# Tuning an antibody Fv against TusC

The starting design was a 235-residue antibody Fv modelled against a largely helical face of TusC, a sulfurtransferase complex subunit from Pontibacterium. Every structure and binding outcome described here came from computation, and none was measured.

Target sequence: MPDKKKVLIINRRAPYGRSNARDSLDVALTCGVFEMPISILFADDGVFQLIGNHQAGDIGQKNLSANLAALPMYDIDQLFVCTESLNTHGLTFDSLEHSATQLDQTAIQQLIQDHDVVLTF

Starting design: VH: EVQLVESGGGLVKPGGSLRLSCAASGFDISLFIIHWVRQAPGKGLEWVSSIFEILDRIYYADSVKGRFTISRDNSGNSLFLQMNSLRVEDTAVYYCARLPVRRRSGSDRTYLVNWGQGTLVTVSS VL: QSVLTQTPSASGTPGQRVTISCSGSRSIIGDNYMYWFQQFPGAAPQLLIYRDNNRLSGVPARFSGSKSDTSASLAISGLRSEDEAHYYCAARVGGGMSEVFGGGTKVTVL

Predicted complex (target, then binder):
Amino acid sequence: MPDKKKVLIINRRAPYGRSNARDSLDVALTCGVFEMPISILFADDGVFQLIGNHQAGDIGQKNLSANLAALPMYDIDQLFVCTESLNTHGLTFDSLEHSATQLDQTAIQQLIQDHDVVLTF
Amino acid sequence: EVQLVESGGGLVKPGGSLRLSCAASGFDISLFIIHWVRQAPGKGLEWVSSIFEILDRIYYADSVKGRFTISRDNSGNSLFLQMNSLRVEDTAVYYCARLPVRRRSGSDRTYLVNWGQGTLVTVSS
Amino acid sequence: QSVLTQTPSASGTPGQRVTISCSGSRSIIGDNYMYWFQQFPGAAPQLLIYRDNNRLSGVPARFSGSKSDTSASLAISGLRSEDEAHYYCAARVGGGMSEVFGGGTKVTVL
């Protein structure tokens, strides 16, 4: 089998008011089903996707935080969070509902360089 | 223990209806793609339909589109396959299945695959 | 008819090598991971090979898979009487939501 392209998803938007987080999850789970190597970075307002107790304010739709729990079921466990984004929003790493690895800006640049396809949501 | 159990098969006349159930235990059915696959007597496997509840995706084979409908049991860890306008060629054993999904478990990777034992649907005058 | 074509039968004596072929388009076989299922009479299929050539845990080493752009193969070396079954190739399609199965190959042990 030829080597699969390595995909990085960068989530920059909060889970509310827009479909960006849902579209990102769709792409991530689809990649997982096809067993593509995939990593997800949460940065800027995207760090709020990792906070628990998302309202079921997606009318008639599932809670985003609960749906992120499907990621490890599809061997998607390379989740990263921008330390500076947490600090800017006054969030602590311990407040995150999902496992992620904190990255500073240098590590984020390396993460981006290590992937063949970078998709921003 | 992970299980999928089908029920609701039986004998029905052409043009009739049946509702099949697929009950899951040991895992949350909404987190996975669940497939209906059928096998006519003495024949091979034929994919029929699937649901990925997390993404609100439901797909049907052309041979059943418009006649079969998947729905979720609101109160349980189960799915239904409503089969309307049944034809003789719909006669088959119907399986529900979780087809291969790669999962990380600690440092190891495993493949999740589960089939029910099937339920027989016979469409005959 | 299946878009994956398998020979309908294959046979061998104990100890022989039997090869099952599965042919189709590049968009089905070459571009997707291939799976192989084993089915005994009266039972549901069981996964044997995943990702073209990887054995599921517990599957004997005498089973091996391979593929090219338009063909997939399952080989059974050292055939045993318990290998008598139907074998199906399969591929995931439709954005991951659907499966295509081959027509099946009955392996008979003489």
């Amino acid at each position: 089998m030829p080597d699969k392209k390595k995909v990085l998803i960068i989530n920059r938007r909060a889970p509310y008011g827009r479909s960006n987080a849902r579209d990102s999850l769709d792409v991530a789970l689809t990649c997982g089903v096809f067993e593509m190597p995939i990593s997800i970075l949460f940065a800027d307002d995207g760090v709020f996707q990792l906070i628990g107790n998302h309202q079921a304010g997606d009318i008639g739709q599932k809670n985003l935080s609960a749906n992120l729990a499907a990621l490890p079921m599809y061997d998607i466990d390379q989740l990263f969070v921008c330390t500076e984004s947490l600090n800017t929003h006054g969030l602590t790493f311990d407040s995150l509902e999902h496992s992620a690895t904190q990255l500073d800006q240098t590590a984020i640049q390396q993460l981006i360089q290590d992937h063949d396809v970078v998709l921003t949501f | 223990e992970v299980q999928l159990v089908e029920s609701g098969g039986g004998l029905v006349k052409p043009g009739g209806s049946l509702r099949l159930s697929c009950a899951a235990s040991g895992f949350d059915i909404s987190l996975f793609i669940i497939h209906w696959v059928r096998q006519a007597p003495g024949k091979g496997l034929e994919w029929v339909s699937s649901i990925f509840e997390i993404l609100d995706r439901i797909y049907y084979a052309d041979s059943v589109k418009g006649r079969f409908t998947i729905s979720r049991d609101n109160s349980g860890n189960s799915l239904f396959l409503q089969m309307n306008s049944l034809r003789v060629e719909d006669t088959a054993v119907y399986y529900c299945a979780r087809l291969p999904v790669r999962r990380r478990s600690g440092s190891d990777r495993t493949y999740l695959v589960n089939w029910g034992q099937g339920t027989l649907v016979t469409v005959s005058s | 008819q299946s878009v994956l074509t398998q020979t309908p039968s294959a046979s061998g004596t104990p100890g022989q090598r039997v090869t099952i072929s599965c042919s189709g388009s590049r968009s089905i076989i070459g571009d997707n991971y291939m799976y192989w299922f084993q089915q005994f009479p009266g039972a549901a299929p069981q996964l044997l090979i995943y990702r073209d050539n990887n054995r599921l845990s517990g599957v004997p080493a005498r089973f091996s898979g391979s593929k090219s752009d338009t063909s997939a193969s399952l080989a059974i070396s050292g055939l045993r009487s318990e290998d008598e079954a139907h074998y199906y190739c399969a591929a995931r399609v439709g954005g991951g939501m659907s499966e295509v199965f081959g027509g099946g190959t009955k392996v008979t042990v003489l």

Numbering runs sequentially along each chain. Binder residues carry a VH or VL label, and all others belong to the target.

VH Phe32, VH Phe52, VH Leu55 and VH Val101 covered a hydrophobic patch formed by the target's Leu29, Met73 and Tyr74. Charged contacts surrounded it. VH Asp56 paired with Arg22 and VH Arg57 with Asp26, while arginines of CDR-H3 reached Glu35, Asp75 and Asp77. Both chains converged on Glu35, in a target loop.

Each variant was compared with the template, meaning the best design up to that point.

## 1. VH Y111M

The binder with VH Y111M was predicted to be a far weaker hit than the template. In CDR-H3, VH Tyr111 had rested against Glu35 and hydrogen-bonded to it. Methionine has no hydroxyl to offer a carboxylate, which may explain the drop, although the variant could not be placed reliably on the target.

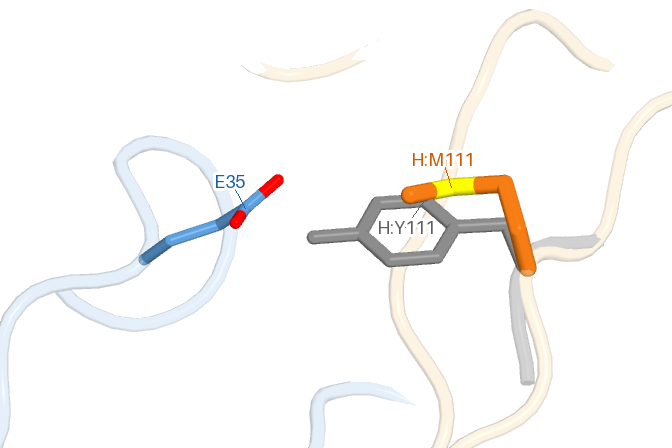
VH Y111M near Glu35, laid onto the template's pose, with the old side chain gray, the new one orange and the target blue. Here and below, any dashes link polar atoms that lie close in one sampled model; the description keeps to bonds found in a majority of the models.

## 2. VH R102F with VL R51E/R92I

In predicted binding, VH R102F with VL R51E/R92I was a large step backward. VH Arg102 had formed salt bridges with Glu35 and Asp75, VL Arg51 had paired with Glu35, and VL Arg92 had hydrogen-bonded to the Val33 backbone. No dependable complex emerged. Removing positive charges and adding an acid near Glu35 probably hurt, but no single mutation could be blamed.

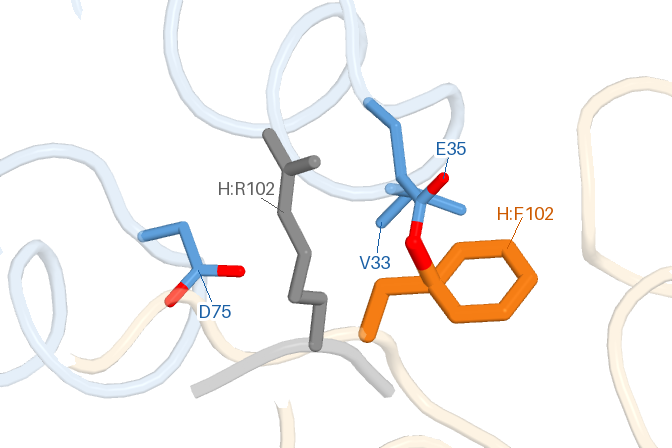
VH R102F with target Val33, Glu35 and Asp75.

## 3. VH F52W

VH F52W strengthened predicted binding and became the template. In CDR-H2, the phenylalanine had lain against Leu29 and Tyr74. Tryptophan kept these contacts, reached Val33 and hydrogen-bonded to Tyr74. Its larger ring and NH group plausibly suited a greasy patch containing a tyrosine hydroxyl. Elsewhere, VH Arg104 gained a main-chain hydrogen bond with Pro72, while VH Asp56 lost its salt bridge to Arg22.

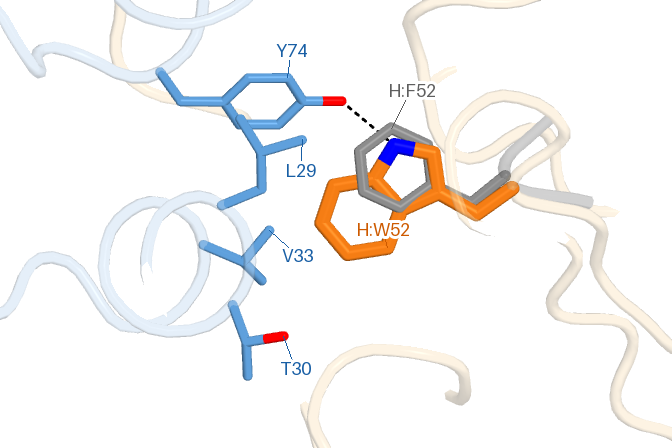
VH F52W with target Leu29, Thr30, Val33 and Tyr74.

## 4. VH R57N

Under VH R57N, modelled binding was far worse. This CDR-H2 arginine had made a salt bridge with Asp26 and a hydrogen bond to Thr30, a helical turn apart. Asparagine, shorter and neutral, probably could not serve both, though the model was too uncertain to show its contacts.

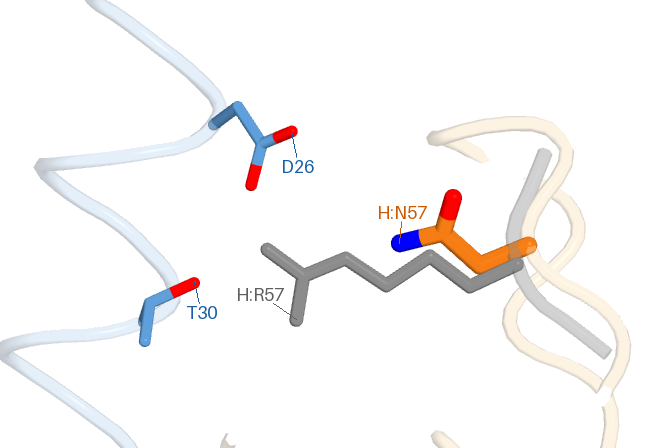
VH R57N with target Asp26 and Thr30.

## 5. VH F32V/L55N

VH F32V/L55N made for a much worse predicted binder. VH Phe32 in CDR-H1 had leaned on Met73, and VH Leu55 in CDR-H2 on Asp26 and Leu29. The variant found no convincing placement. Both mutations reduced the nonpolar surface available to cover the patch, a likely cost whose division between them remained unknown.

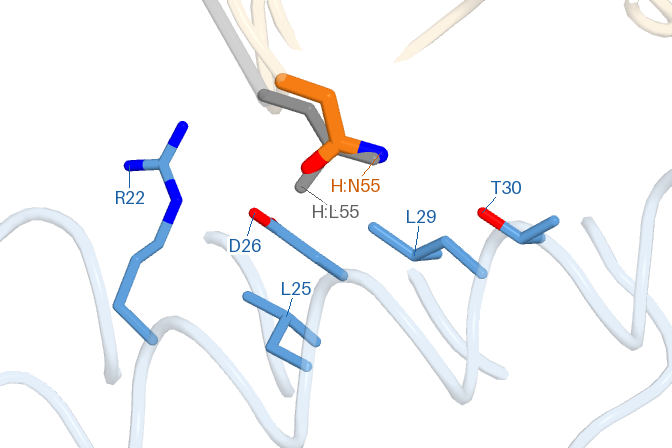
VH L55N with target Arg22, Leu25, Asp26 and Leu29.

## 6. VH I54K/R103E/R109Q

The binder with VH I54K/R103E/R109Q was computed to be a far weaker hit than the template. VH Ile54 had contacted Leu29 and Asn67, VH Arg103 had lain along Met73, and VH Arg109 had paired with Asp75. The new arrangement was unresolved. Putting a charge beside Leu29 could have hurt, as could making CDR-H3 less positive near an acidic loop.

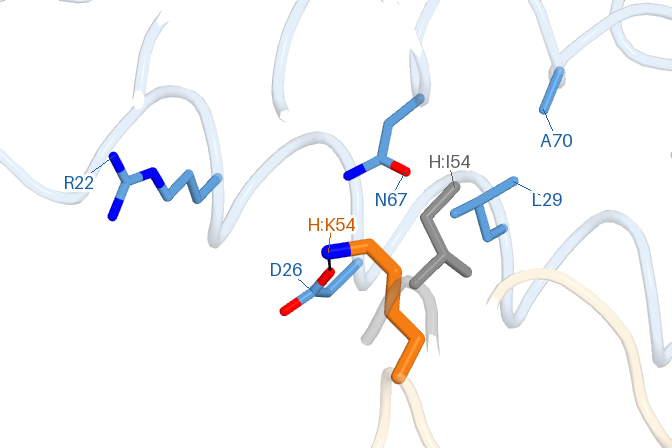
VH I54K with target Leu29, Asn67 and Ala70.

## 7. VH R104H

For predicted binding, VH R104H was a step backward from the template. The CDR-H3 arginine had formed salt bridges with Asp75 and Asp77 and a main-chain hydrogen bond with Pro72. Histidine merely rested against Asp75, probably because it is too short and too rarely charged to substitute.

Nearby, VH Arg102 lost a main-chain bond to Asp75 and VH Arg103 left Met73, although VH Asp56 regained its salt bridge to Arg22.

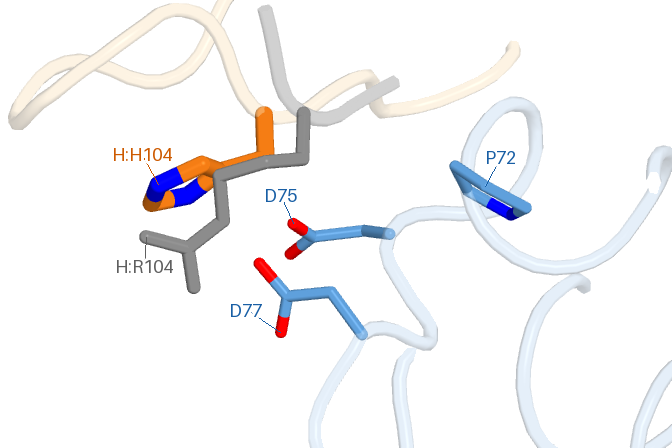
VH R104H with target Pro72, Asp75 and Asp77.

## 8. VH I33F

VH I33F greatly weakened predicted binding. In CDR-H1, the isoleucine had only grazed Val33 and Tyr74, and phenylalanine just brushed Tyr74. The clearer losses lay in CDR-H3, where VH Arg102 gave up its main-chain bond to Asp75, and VH Arg104 lost its bond to Pro72 and its close fit against Asp75. The bulky ring may have disturbed how that neighbouring loop sat.

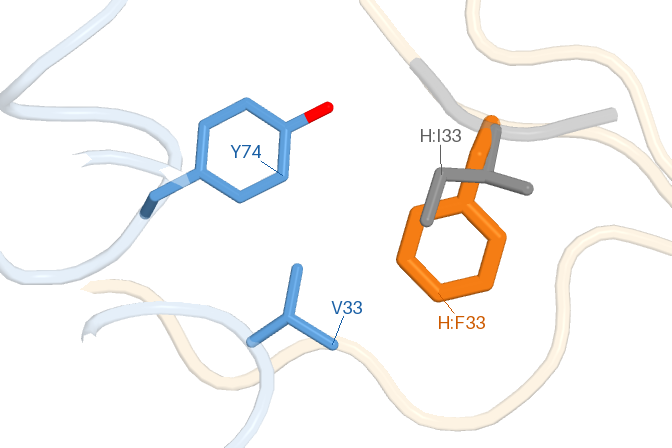
VH I33F with target Val33 and Tyr74.

## 9. VH W52M with VL N32H

Under VH W52M with VL N32H, computed binding was far worse. VH Trp52 had engaged Leu29, Val33 and Tyr74, whereas VL Asn32 in CDR-L1 had only skimmed Phe34. Losing the broad indole ring seemed the likelier cause, but the mutations were not separated and the variant yielded no trustworthy structure.

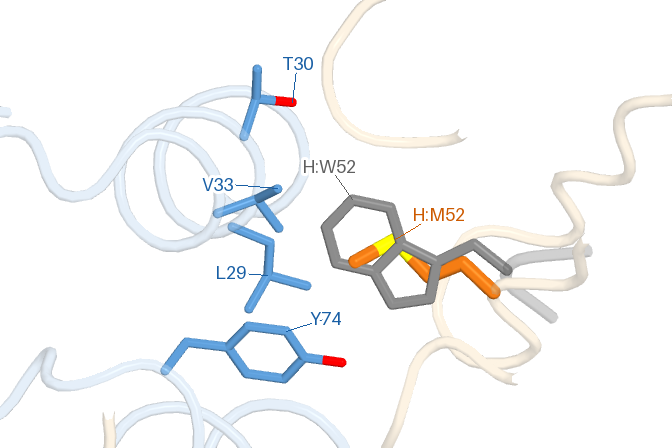
VH W52M with target Leu29, Thr30, Val33 and Tyr74.

## 10. VH W52L/Y111R with VL G95E

Against the target, VH W52L/Y111R with VL G95E made for a far worse predicted binder. It removed the tryptophan from the hydrophobic patch and the tyrosine bonded to Glu35. It also put an acid where VL Gly95, in CDR-L3, had lightly touched Thr30 and Phe34. Any of these might have mattered, and the complex was too poorly defined to tell.

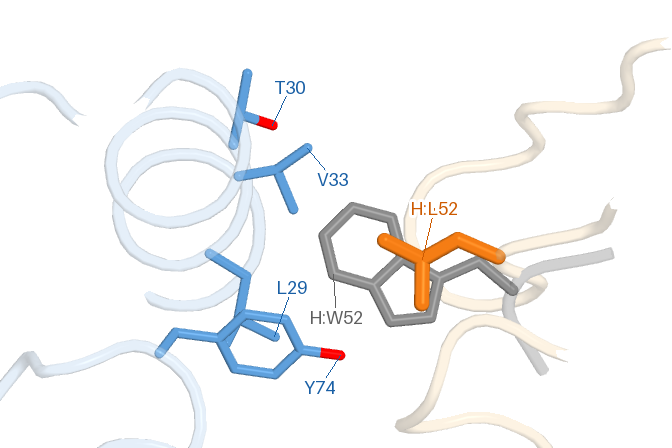
VH W52L with target Leu29, Thr30, Val33 and Tyr74.

## 11. VL Y33I/G95S

The binder with VL Y33I/G95S was predicted to be a stronger hit, and both mutations joined VH F52W in the template. In CDR-L1, VL Tyr33 had contacted Lys4 and Glu35. Isoleucine kept Glu35 and exchanged Lys4 for Phe34, plausibly a better partner for a nonpolar side chain. VL Ser95, like the glycine, only grazed Thr30 and Phe34, though a contribution could not be excluded.

Across the interface, VH Leu31 gained contact with Ala70, VH Phe32 met Tyr74, and VH Ile33 formed a backbone hydrogen bond to Tyr74. Hydrogen bonds from VH Leu31 and VH Trp52 to Tyr74 disappeared, as did the main-chain bond from VH Arg102 to Asp75.

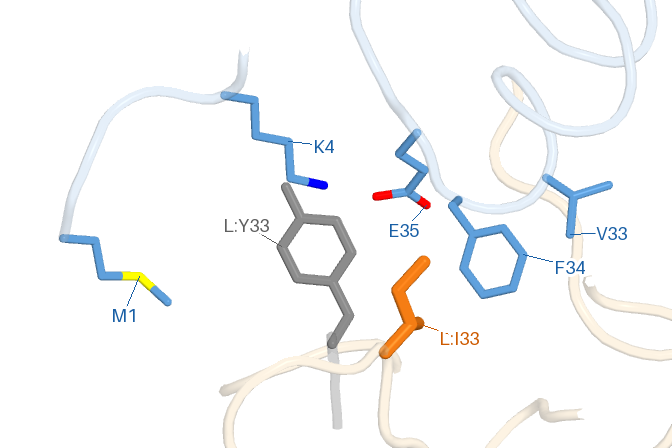
VL Y33I with target Lys4, Val33, Phe34 and Glu35.

## 12. VH F32I/I33D with VL Y50R

In modelled binding, VH F32I/I33D with VL Y50R was an improvement, and all three were carried forward. VH Ile32 preserved the phenylalanine's contacts with Met73 and Tyr74. VH Asp33 kept the backbone hydrogen bond to Tyr74 and added a side-chain bond that isoleucine could not make. In the framework, VL Arg50 replaced the tyrosine's hydrogen bond to Glu35 with a salt bridge.

Either polar gain could have helped, but neither was isolated. VH Leu31 also reached Met73, while VH Ile54 left Leu29, VH Arg103 left Met73, and VL Arg92 lost its bond to the Val33 backbone.

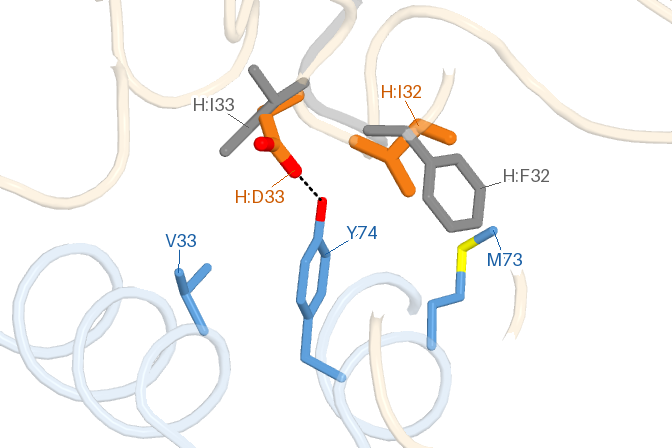
VH F32I/I33D with target Val33, Met73 and Tyr74.

## 13. VH R102E/R104K

VH R102E/R104K sharply weakened predicted binding. VH Arg102 had bridged Glu35 and Asp75, and VH Arg104 had paired with Asp75 and Asp77. The variant had no reliable binding arrangement. Glutamate among these acids would be expected to repel them. Lysine retained the charge but lacked arginine's broad hydrogen-bonding group, so it may also have contributed.

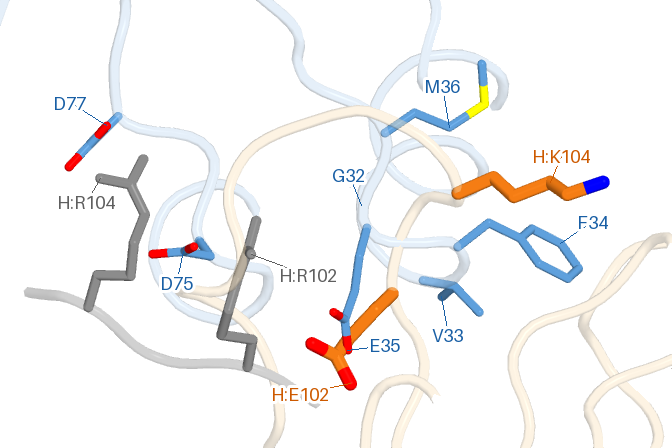
VH R102E/R104K laid onto the template's pose, with target Glu35, Asp75 and Asp77.

## 14. VH R109A

Under VH R109A, predicted binding was better, and the variant became the template. Although this CDR-H3 arginine had paired with Asp75 in earlier designs, it no longer held any lasting target contact, and neither did alanine. Elsewhere, VH Arg104 lost its salt bridge to Asp77. The contacts did not explain the gain.

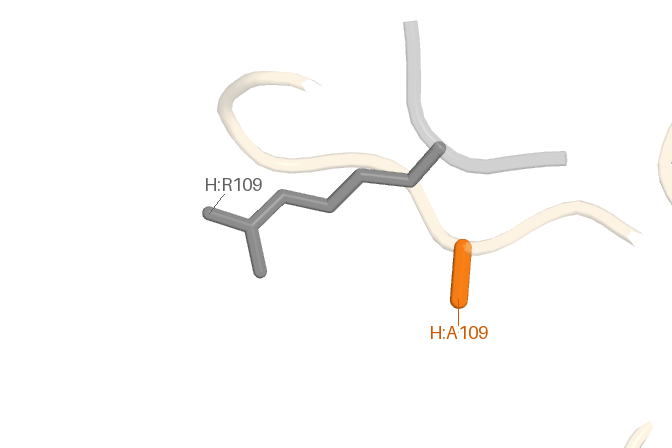
VH R109A, with no target residue close enough to be drawn.

## 15. VH Y111R/L112M with VL Y35N

VH Y111R/L112M with VL Y35N made for a worse predicted binder. Arginine gave up the hydrogen bond from VH Tyr111 to Glu35 and found no steady partner. VH Met112 skimmed Met73 as leucine had, and VL position 35 had no persistent contact before or after. VH Arg102 also lost its salt bridge to Glu35, although VL Arg51 settled against that residue. A looser polar grip on Glu35 was a plausible cause.

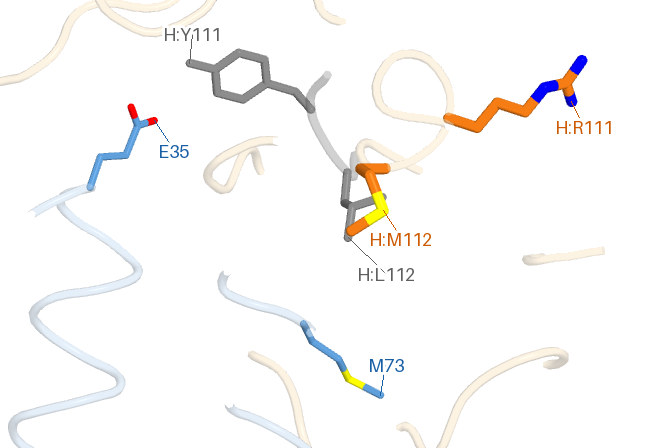
VH Y111R/L112M with target Glu35 and Met73.

## The final design and what TusC asks of a binder

The best design was variant 14, carrying VH F32I/I33D/F52W/R109A and VL Y33I/Y50R/G95S. It was predicted to bind far better than the start, with a confidently modelled interface.

Final design: VH: EVQLVESGGGLVKPGGSLRLSCAASGFDISLIDIHWVRQAPGKGLEWVSSIWEILDRIYYADSVKGRFTISRDNSGNSLFLQMNSLRVEDTAVYYCARLPVRRRSGSDATYLVNWGQGTLVTVSS VL: QSVLTQTPSASGTPGQRVTISCSGSRSIIGDNIMYWFQQFPGAAPQLLIRRDNNRLSGVPARFSGSKSDTSASLAISGLRSEDEAHYYCAARVGSGMSEVFGGGTKVTVL

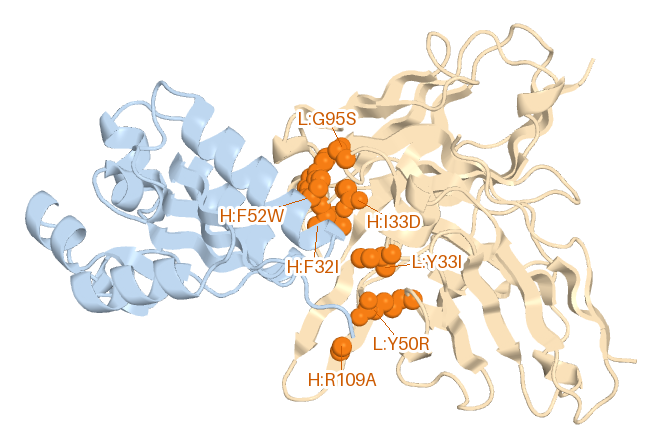
The whole final complex, with the target pale blue, the binder pale orange and side chains that differ from the start as orange spheres.

The predictions favored nonpolar cover over the target's Leu29, Val33, Met73 and Tyr74. Tryptophan at VH 52 had the clearest support, accompanied by leucine at VH 31 and VH 55, isoleucine at VH 32 and valine at VH 101. Aspartate at VH 33, bonding to Tyr74, and isoleucine at VL 33, against Phe34, were favored only as parts of combinations.

Around that patch, the predictions favored positive charges and hydrogen-bond donors facing the target's acids. That meant arginine at VH 57 for Asp26, at VH 102 for Glu35 and Asp75, and at VH 104 for Asp75. Tyrosine at VH 111 and arginines at VL 50 and VL 51 completed the hold on Glu35. Positive charge was not favored everywhere, since alanine outperformed the unengaged arginine at VH 109.

The predictions argued against phenylalanine at VH 33 and against replacing VH Arg57, VH Arg104 or VH Tyr111. On the less direct evidence of combined mutations, they also disfavored acids facing Glu35 or Asp75, nonaromatic residues at VH 52, and polar side chains at VH 54 or VH 55.